Student: The site on this target, a helix-turn-helix domain-containing protein from Pseudomonadota, mixes basic and acidic side chains with a few exposed hydrophobic ones. How can a minibinder suit both the charges and the greasy spots?

Target: MLAHRLKQARLRAGLSQEKLGKLAGIDPMSASARMNQYERGKHSPDYQLMCRVAEILNMPVSWFYTADDEQARLQEIFYHLDANTRRPLLTQAESLIAANPPSNSSASNGNTAQPTTAN

Starting binder: SRQARIRYAERQVARYSQPIPDDFTLDDLRDLEFTRKQALEEAQEAGASEATVREARRNLREAREHRRLRQQQDAARQ

Predicted complex (target, then binder):
Amino acid sequence: MLAHRLKQARLRAGLSQEKLGKLAGIDPMSASARMNQYERGKHSPDYQLMCRVAEILNMPVSWFYTADDEQARLQEIFYHLDANTRRPLLTQAESLIAANPPSNSSASNGNTAQPTTAN
Amino acid sequence: SRQARIRYAERQVARYSQPIPDDFTLDDLRDLEFTRKQALEEAQEAGASEATVREARRNLREAREHRRLRQQQDAARQ
């Protein structure tokens, strides 16, 4: 779990460490201290606790584990889209990969010049 | 594109326009002030509307005021 993402999402939600920990079901007597340790990277919450925290913060749980900022942004966007918007987005993404296949030294050796064998 | 950069900057300003809870710690308020400053700078660089830049400035002032008040309160409670 990436501690900086936890703090970022908590501050956006307007929740103190204590309030977030209590909502996530951490013992009220230790909620503030435990959340502070997670945000400082001293301890990692278990996955079930992170799922509850992610729900409270209205973020996909995967966002807290994704180091690449652009991938994380895409996860957040997709999480908040409705089905009518998600499907066209996926279709376009699939088209982009098909049109731009992964780079490989042998994949398209510039032999596009099979032009005129027509008789 | 420039339009996409402007829309992104506007969204970031809106995300940090929420009321500041009275139970944020001094460290929370410092980090919030930093983040609101970044949102203002991005809005200015992207060329966002005057209304957006004004909102970002107001957000930053609010975070600074909360931080300063909390520092005074902490000093008085020694």

Tutor: We can compare variants, each against the current lead. All structures and binding outcomes here are computed rather than measured.

Student: What does the binder mutation Leu32→Gln do?

Tutor: It underperforms the start in silico. Either side chain, on binder helix 2, only grazes target Leu11, so the contacts explain little, though a polar amide may suit that neighbour less.

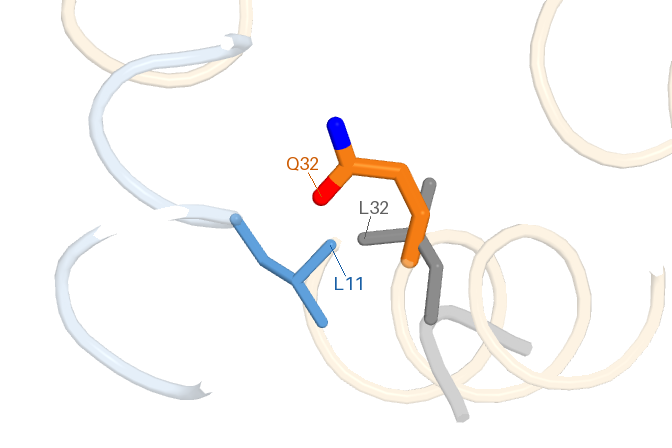
Leu32→Gln beside target Leu11, with the old side chain gray, the new one orange and target residues blue. The close-ups each come from a single predicted structure, whose polar contacts are dashed; the text counts only contacts that most of the models share.

Student: And Asp27→Glu?

Tutor: Computed binding is about level, so the start remains the current lead. On helix 2, aspartate scarcely reaches target Lys7, whereas the longer glutamate forms a salt bridge, without evident benefit.

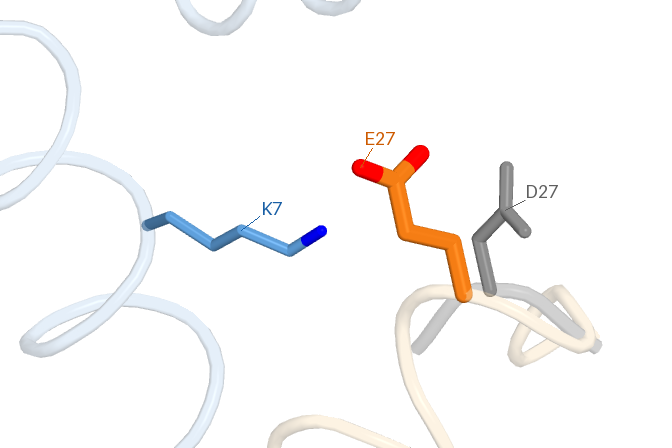
Asp27→Glu beside target Lys7.

Student: What about Thr35→Leu?

Tutor: It is a better predicted binder and becomes the current lead. Threonine makes no lasting contact from helix 2, while leucine rests against target Gln8 and Leu11, probably covering exposed nonpolar surface. Binder Tyr8 also gains contact with target Ile77.

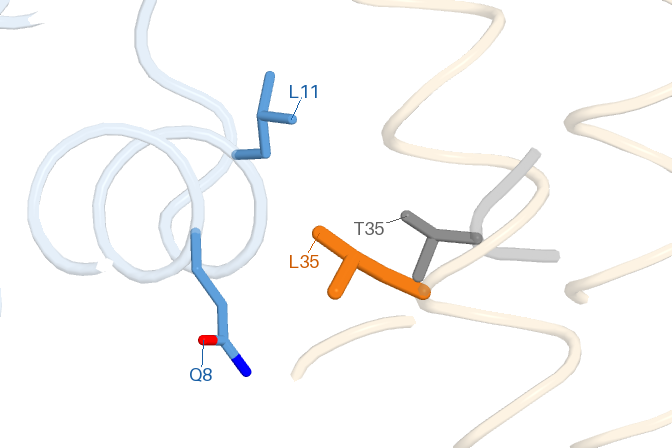
Thr35→Leu with target Gln8 and Leu11.

Student: How does Arg15→Lys/Leu35→Asp fare?

Tutor: Computed binding goes down. On helix 1, lysine keeps arginine's salt bridge to target Glu76 and leans on target Arg12, but loses the hydrogen bond to target His80. Aspartate gives up most of leucine's contact with target Gln8 and Leu11. Either mutation could be responsible.

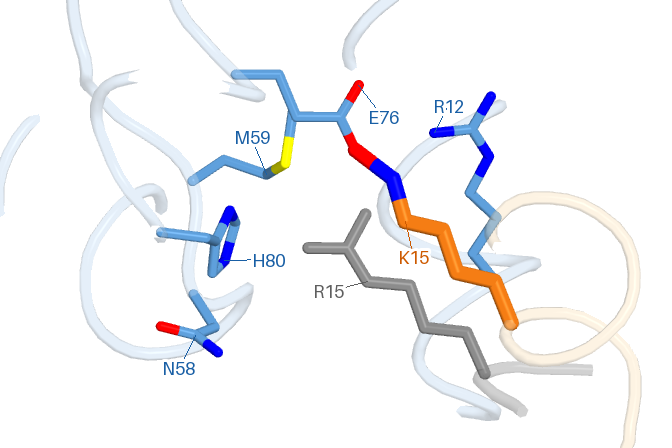
Arg15→Lys with target Arg12, Glu76 and His80.

Student: What happens with Pro21→Leu?

Tutor: This is a poorer predicted binder. Proline, in the binder's loop, sits against target Gly14; leucine meets target Leu15 and Lys19 instead. Binder Tyr8 also loses its contacts with target Glu76 and Ile77, suggesting that the rigid proline helps position more than the loop.

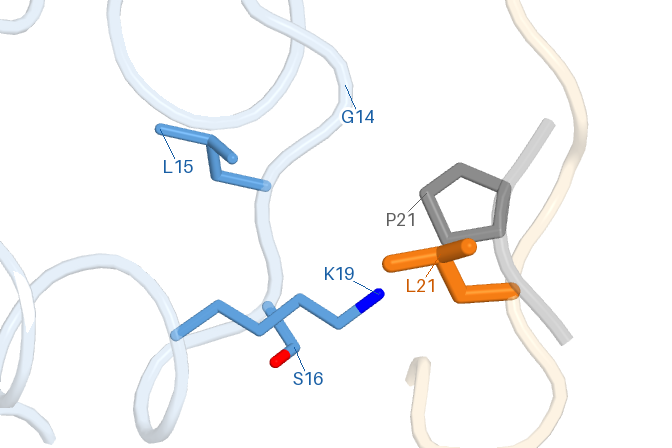
Pro21→Leu with target Gly14, Leu15 and Lys19.

Student: And Asp31→Lys?

Tutor: Computed binding falls sharply. The aspartate on helix 2 lies against target Lys7 and forms a salt bridge with it. The variant cannot be placed reliably, so its contacts are unknown, but repulsion between the lysines is a reasonable inference.

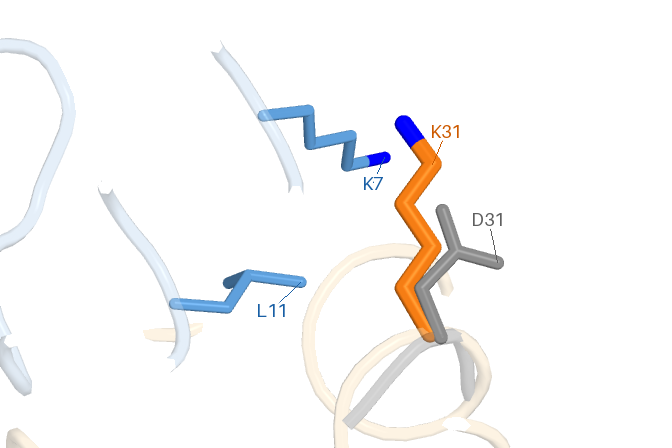
Asp31→Lys, overlaid on the earlier design's pose, with target Lys7 and Leu11.

Student: What does Phe24→Gly do?

Tutor: It underperforms badly in silico. From the loop, phenylalanine spreads across target Leu11, Gly14, Leu15 and Ser16. Glycine holds none of these contacts and may also loosen the loop.

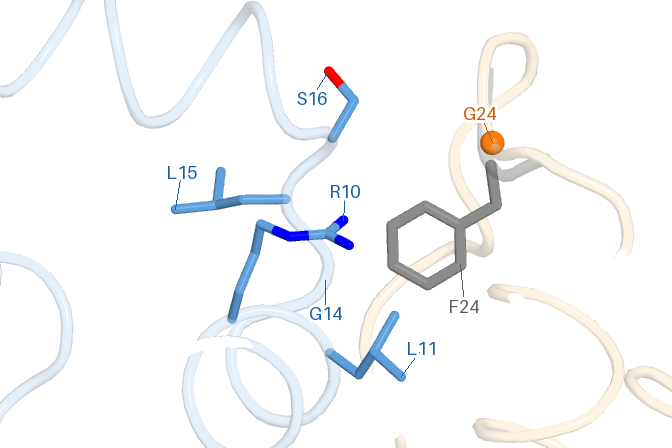
Phe24→Gly with target Leu11, Gly14, Leu15 and Ser16.

Student: What about Arg15→Lys alone?

Tutor: Computed binding drops. Lysine stays near the positive target Arg12 but here lacks arginine's links to target Glu76 and His80. Its shorter reach and single amine may bridge those partners less readily.

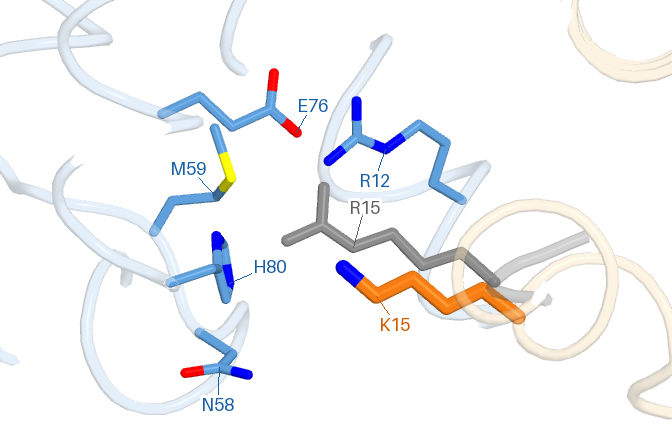
Arg15→Lys among target Arg12, Asn58, Glu76 and His80.

Student: And Arg11→Phe/Arg15→Lys?

Tutor: The pair outperforms the current lead in silico, and both mutations join Leu35. On helix 1, binder Arg11 touches target His80, while phenylalanine covers both His80 and Glu76. Binder Lys15 loses arginine's polar links but rests on target Arg12, and binder Gln18 gains contact with target Ala13. Since lysine alone is unfavorable, phenylalanine appears to supply the gain, perhaps through its broad, flat ring.

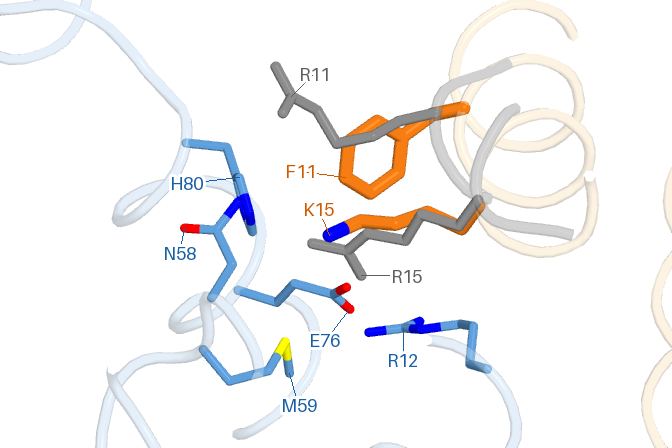
Arg11→Phe/Arg15→Lys with target Arg12, Glu76 and His80.

Student: How does the trial of Tyr8→Ala/Asp31→Leu turn out?

Tutor: It gives a much poorer predicted binder. Tyrosine on helix 1 lies against target Arg73 and Ile77, whereas alanine merely brushes Arg73. Leucine touches target Lys7 and Leu11 but cannot replace aspartate's salt bridge, and binder Leu35 slips off Leu11. The trial cannot separate these losses.

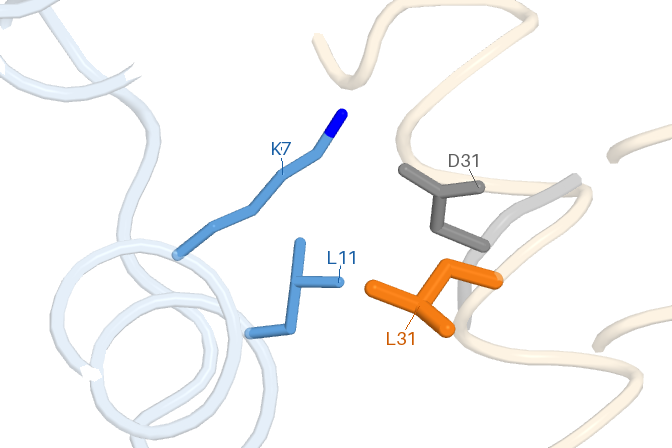
Asp31→Leu with target Lys7 and Leu11.

Student: What about Gln18→Leu/Pro19→Gln?

Tutor: Computed binding goes down steeply. In the loop, leucine keeps glutamine's contact with target Ala13, and replacing proline removes only a glancing touch on target Gly14. These small changes do not explain so large a drop.

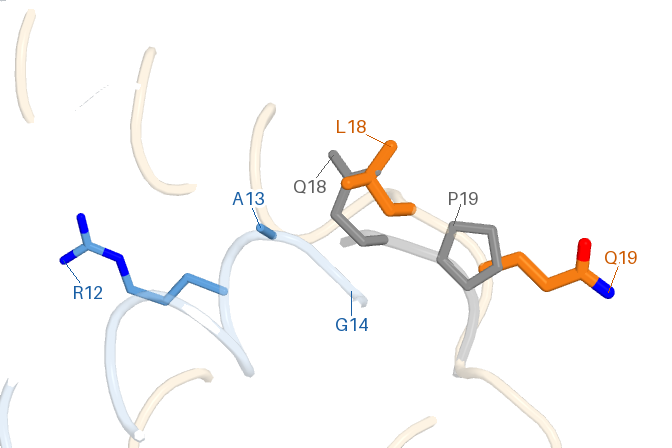
Gln18→Leu/Pro19→Gln with target Arg12, Ala13 and Gly14.

Student: And Tyr16→Glu/Pro19→Ser?

Tutor: It roughly ties in silico, and neither mutation is kept. Glutamate on helix 1 retains tyrosine's contact with target Arg12 and adds a salt bridge, while serine, like proline, only skims target Gly14. Binder Leu35 gains packing against Arg12 as binder Lys15 loses it, so the effects may cancel.

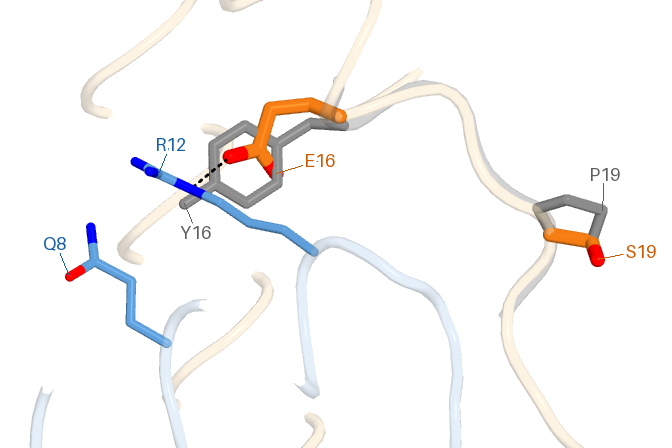
Tyr16→Glu/Pro19→Ser with target Gln8 and Arg12.

Student: What comes of Asp23→Gln/Asp28→Tyr?

Tutor: A far poorer predicted binder, with no dependable placement on the target. In the current lead, loop residue Asp23 hydrogen-bonds to target Ser16, while Asp28 on helix 2 touches target Leu11 and forms salt bridges with target Lys7 and Arg10. Lost charge pairing or tyrosine's bulk could matter, but neither mutation is isolated.

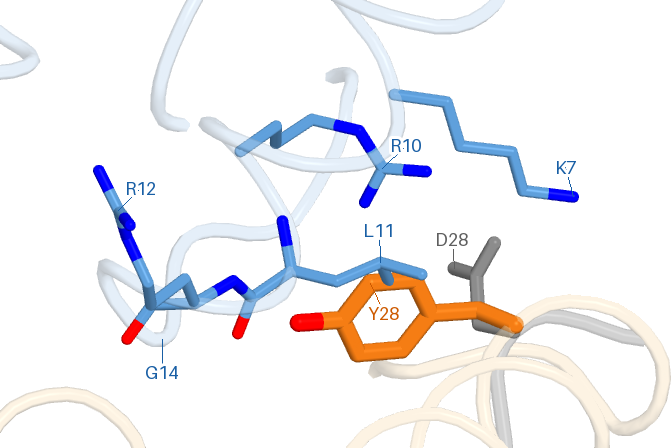
Asp28→Tyr, overlaid on the earlier design's pose, with target Lys7, Arg10 and Leu11.

Student: How about Tyr8→Gln?

Tutor: It underperforms in silico. Glutamine still reaches target Ile77 but loses target Arg73. The aromatic ring probably spans the two better than a smaller side chain can, which also fits the alanine variant.

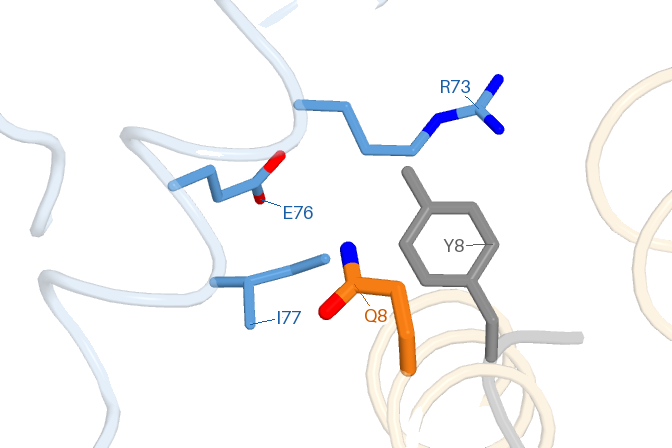
Tyr8→Gln with target Arg73, Glu76 and Ile77.

Student: And Lys15→Tyr?

Tutor: Computed binding declines. Tyrosine keeps the contact with target Arg12, removes the like charge beside it and hydrogen-bonds to the backbone of target Asn58. However, binder Gln18 loses target Ala13, so accommodating the ring may disturb the nearby loop.

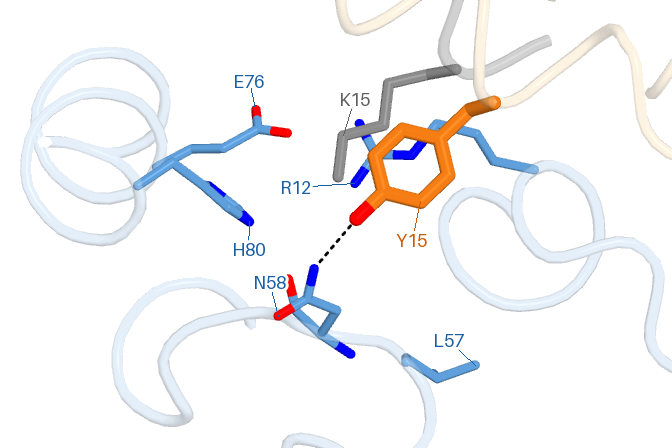
Lys15→Tyr with target Arg12 and Asn58.

Student: What does Phe24→Leu/Leu35→Glu do?

Tutor: It underperforms by a wide margin in silico. Binder Leu24 keeps target Leu11 and Ser16 but loses Gly14 and Leu15. Glutamate trades packing against target Gln8 and Leu11 for a hydrogen bond to Gln8, and binder Tyr16 gains one to target Arg12. A charge beside Leu11 may be costly, as with aspartate at this position, though neither acid appears alone.

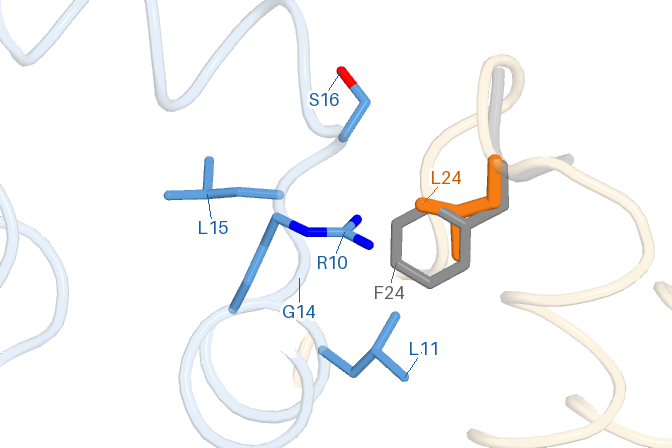
Phe24→Leu with target Leu11, Gly14, Leu15 and Ser16.

Student: And Phe24→Leu/Asp27→Glu?

Tutor: Computed binding goes up, and both mutations are kept. Leucine again holds target Leu11 and Ser16, while glutamate turns a faint touch on target Lys7 into a salt bridge. Glu27 alone makes little difference in the starting design and Leu24 is never isolated, so neither earns sole credit. The result does cast suspicion on Glu35 in the previous trial.

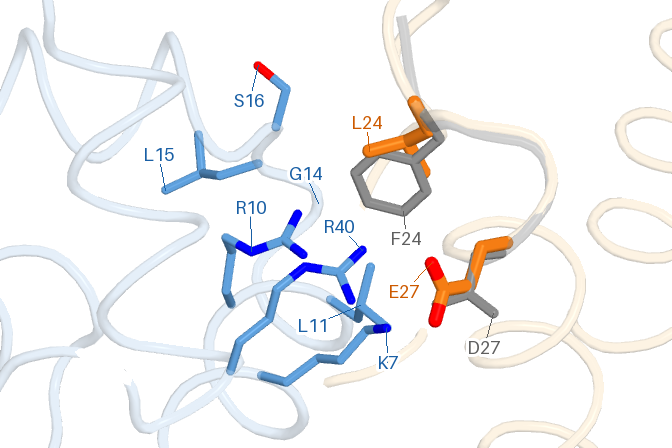
Phe24→Leu/Asp27→Glu with target Lys7, Leu11 and Ser16.

Student: Which design ranks highest overall?

Tutor: That one, carrying Arg11→Phe/Arg15→Lys/Phe24→Leu/Asp27→Glu/Thr35→Leu. It is a far better predicted binder than the start, and its interface is modelled with confidence.

Its sequence: SRQARIRYAEFQVAKYSQPIPDDLTLEDLRDLEFLRKQALEEAQEAGASEATVREARRNLREAREHRRLRQQQDAARQ

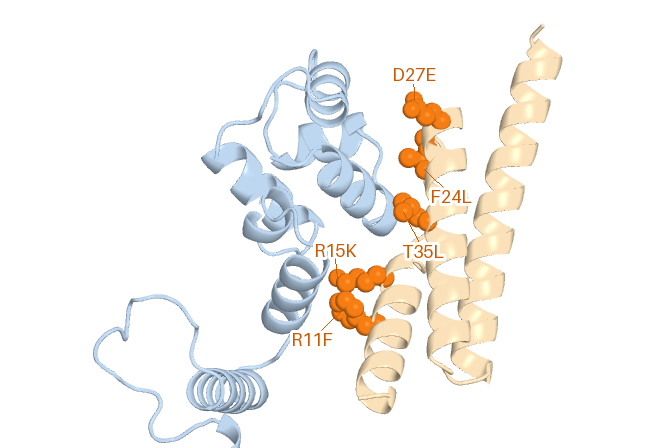
The whole final complex, with the target pale blue, the binder pale orange and side chains that differ from the start as orange spheres.

Student: So what does this target want from a binder?

Tutor: The predictions favor acids facing target Lys7 and Arg10, with hydrophobic side chains around target Leu11. The binder's acids are Asp31, which has the clearest support, Asp28 and, less decisively, Glu27. Its hydrophobic group is Leu32, Leu35 and leucine or phenylalanine at 24.

On binder helix 1, they favor aromatic rings: Tyr8 against target Arg73 and Ile77, and Phe11 against target Glu76 and His80. At 15, arginine ranks above lysine in the direct comparison, and lysine above tyrosine when Phe11 is present. In the loop, they favor Pro21 against target Gly14, and the top design retains Asp23 beside target Ser16.

They argue against giving the binder a positive charge at 31, glycine at 24, glutamine at 8 or 32 and, probably, an acid at 35. An added hydrogen bond or salt bridge does not ensure better computed binding, especially when packing is lost in exchange.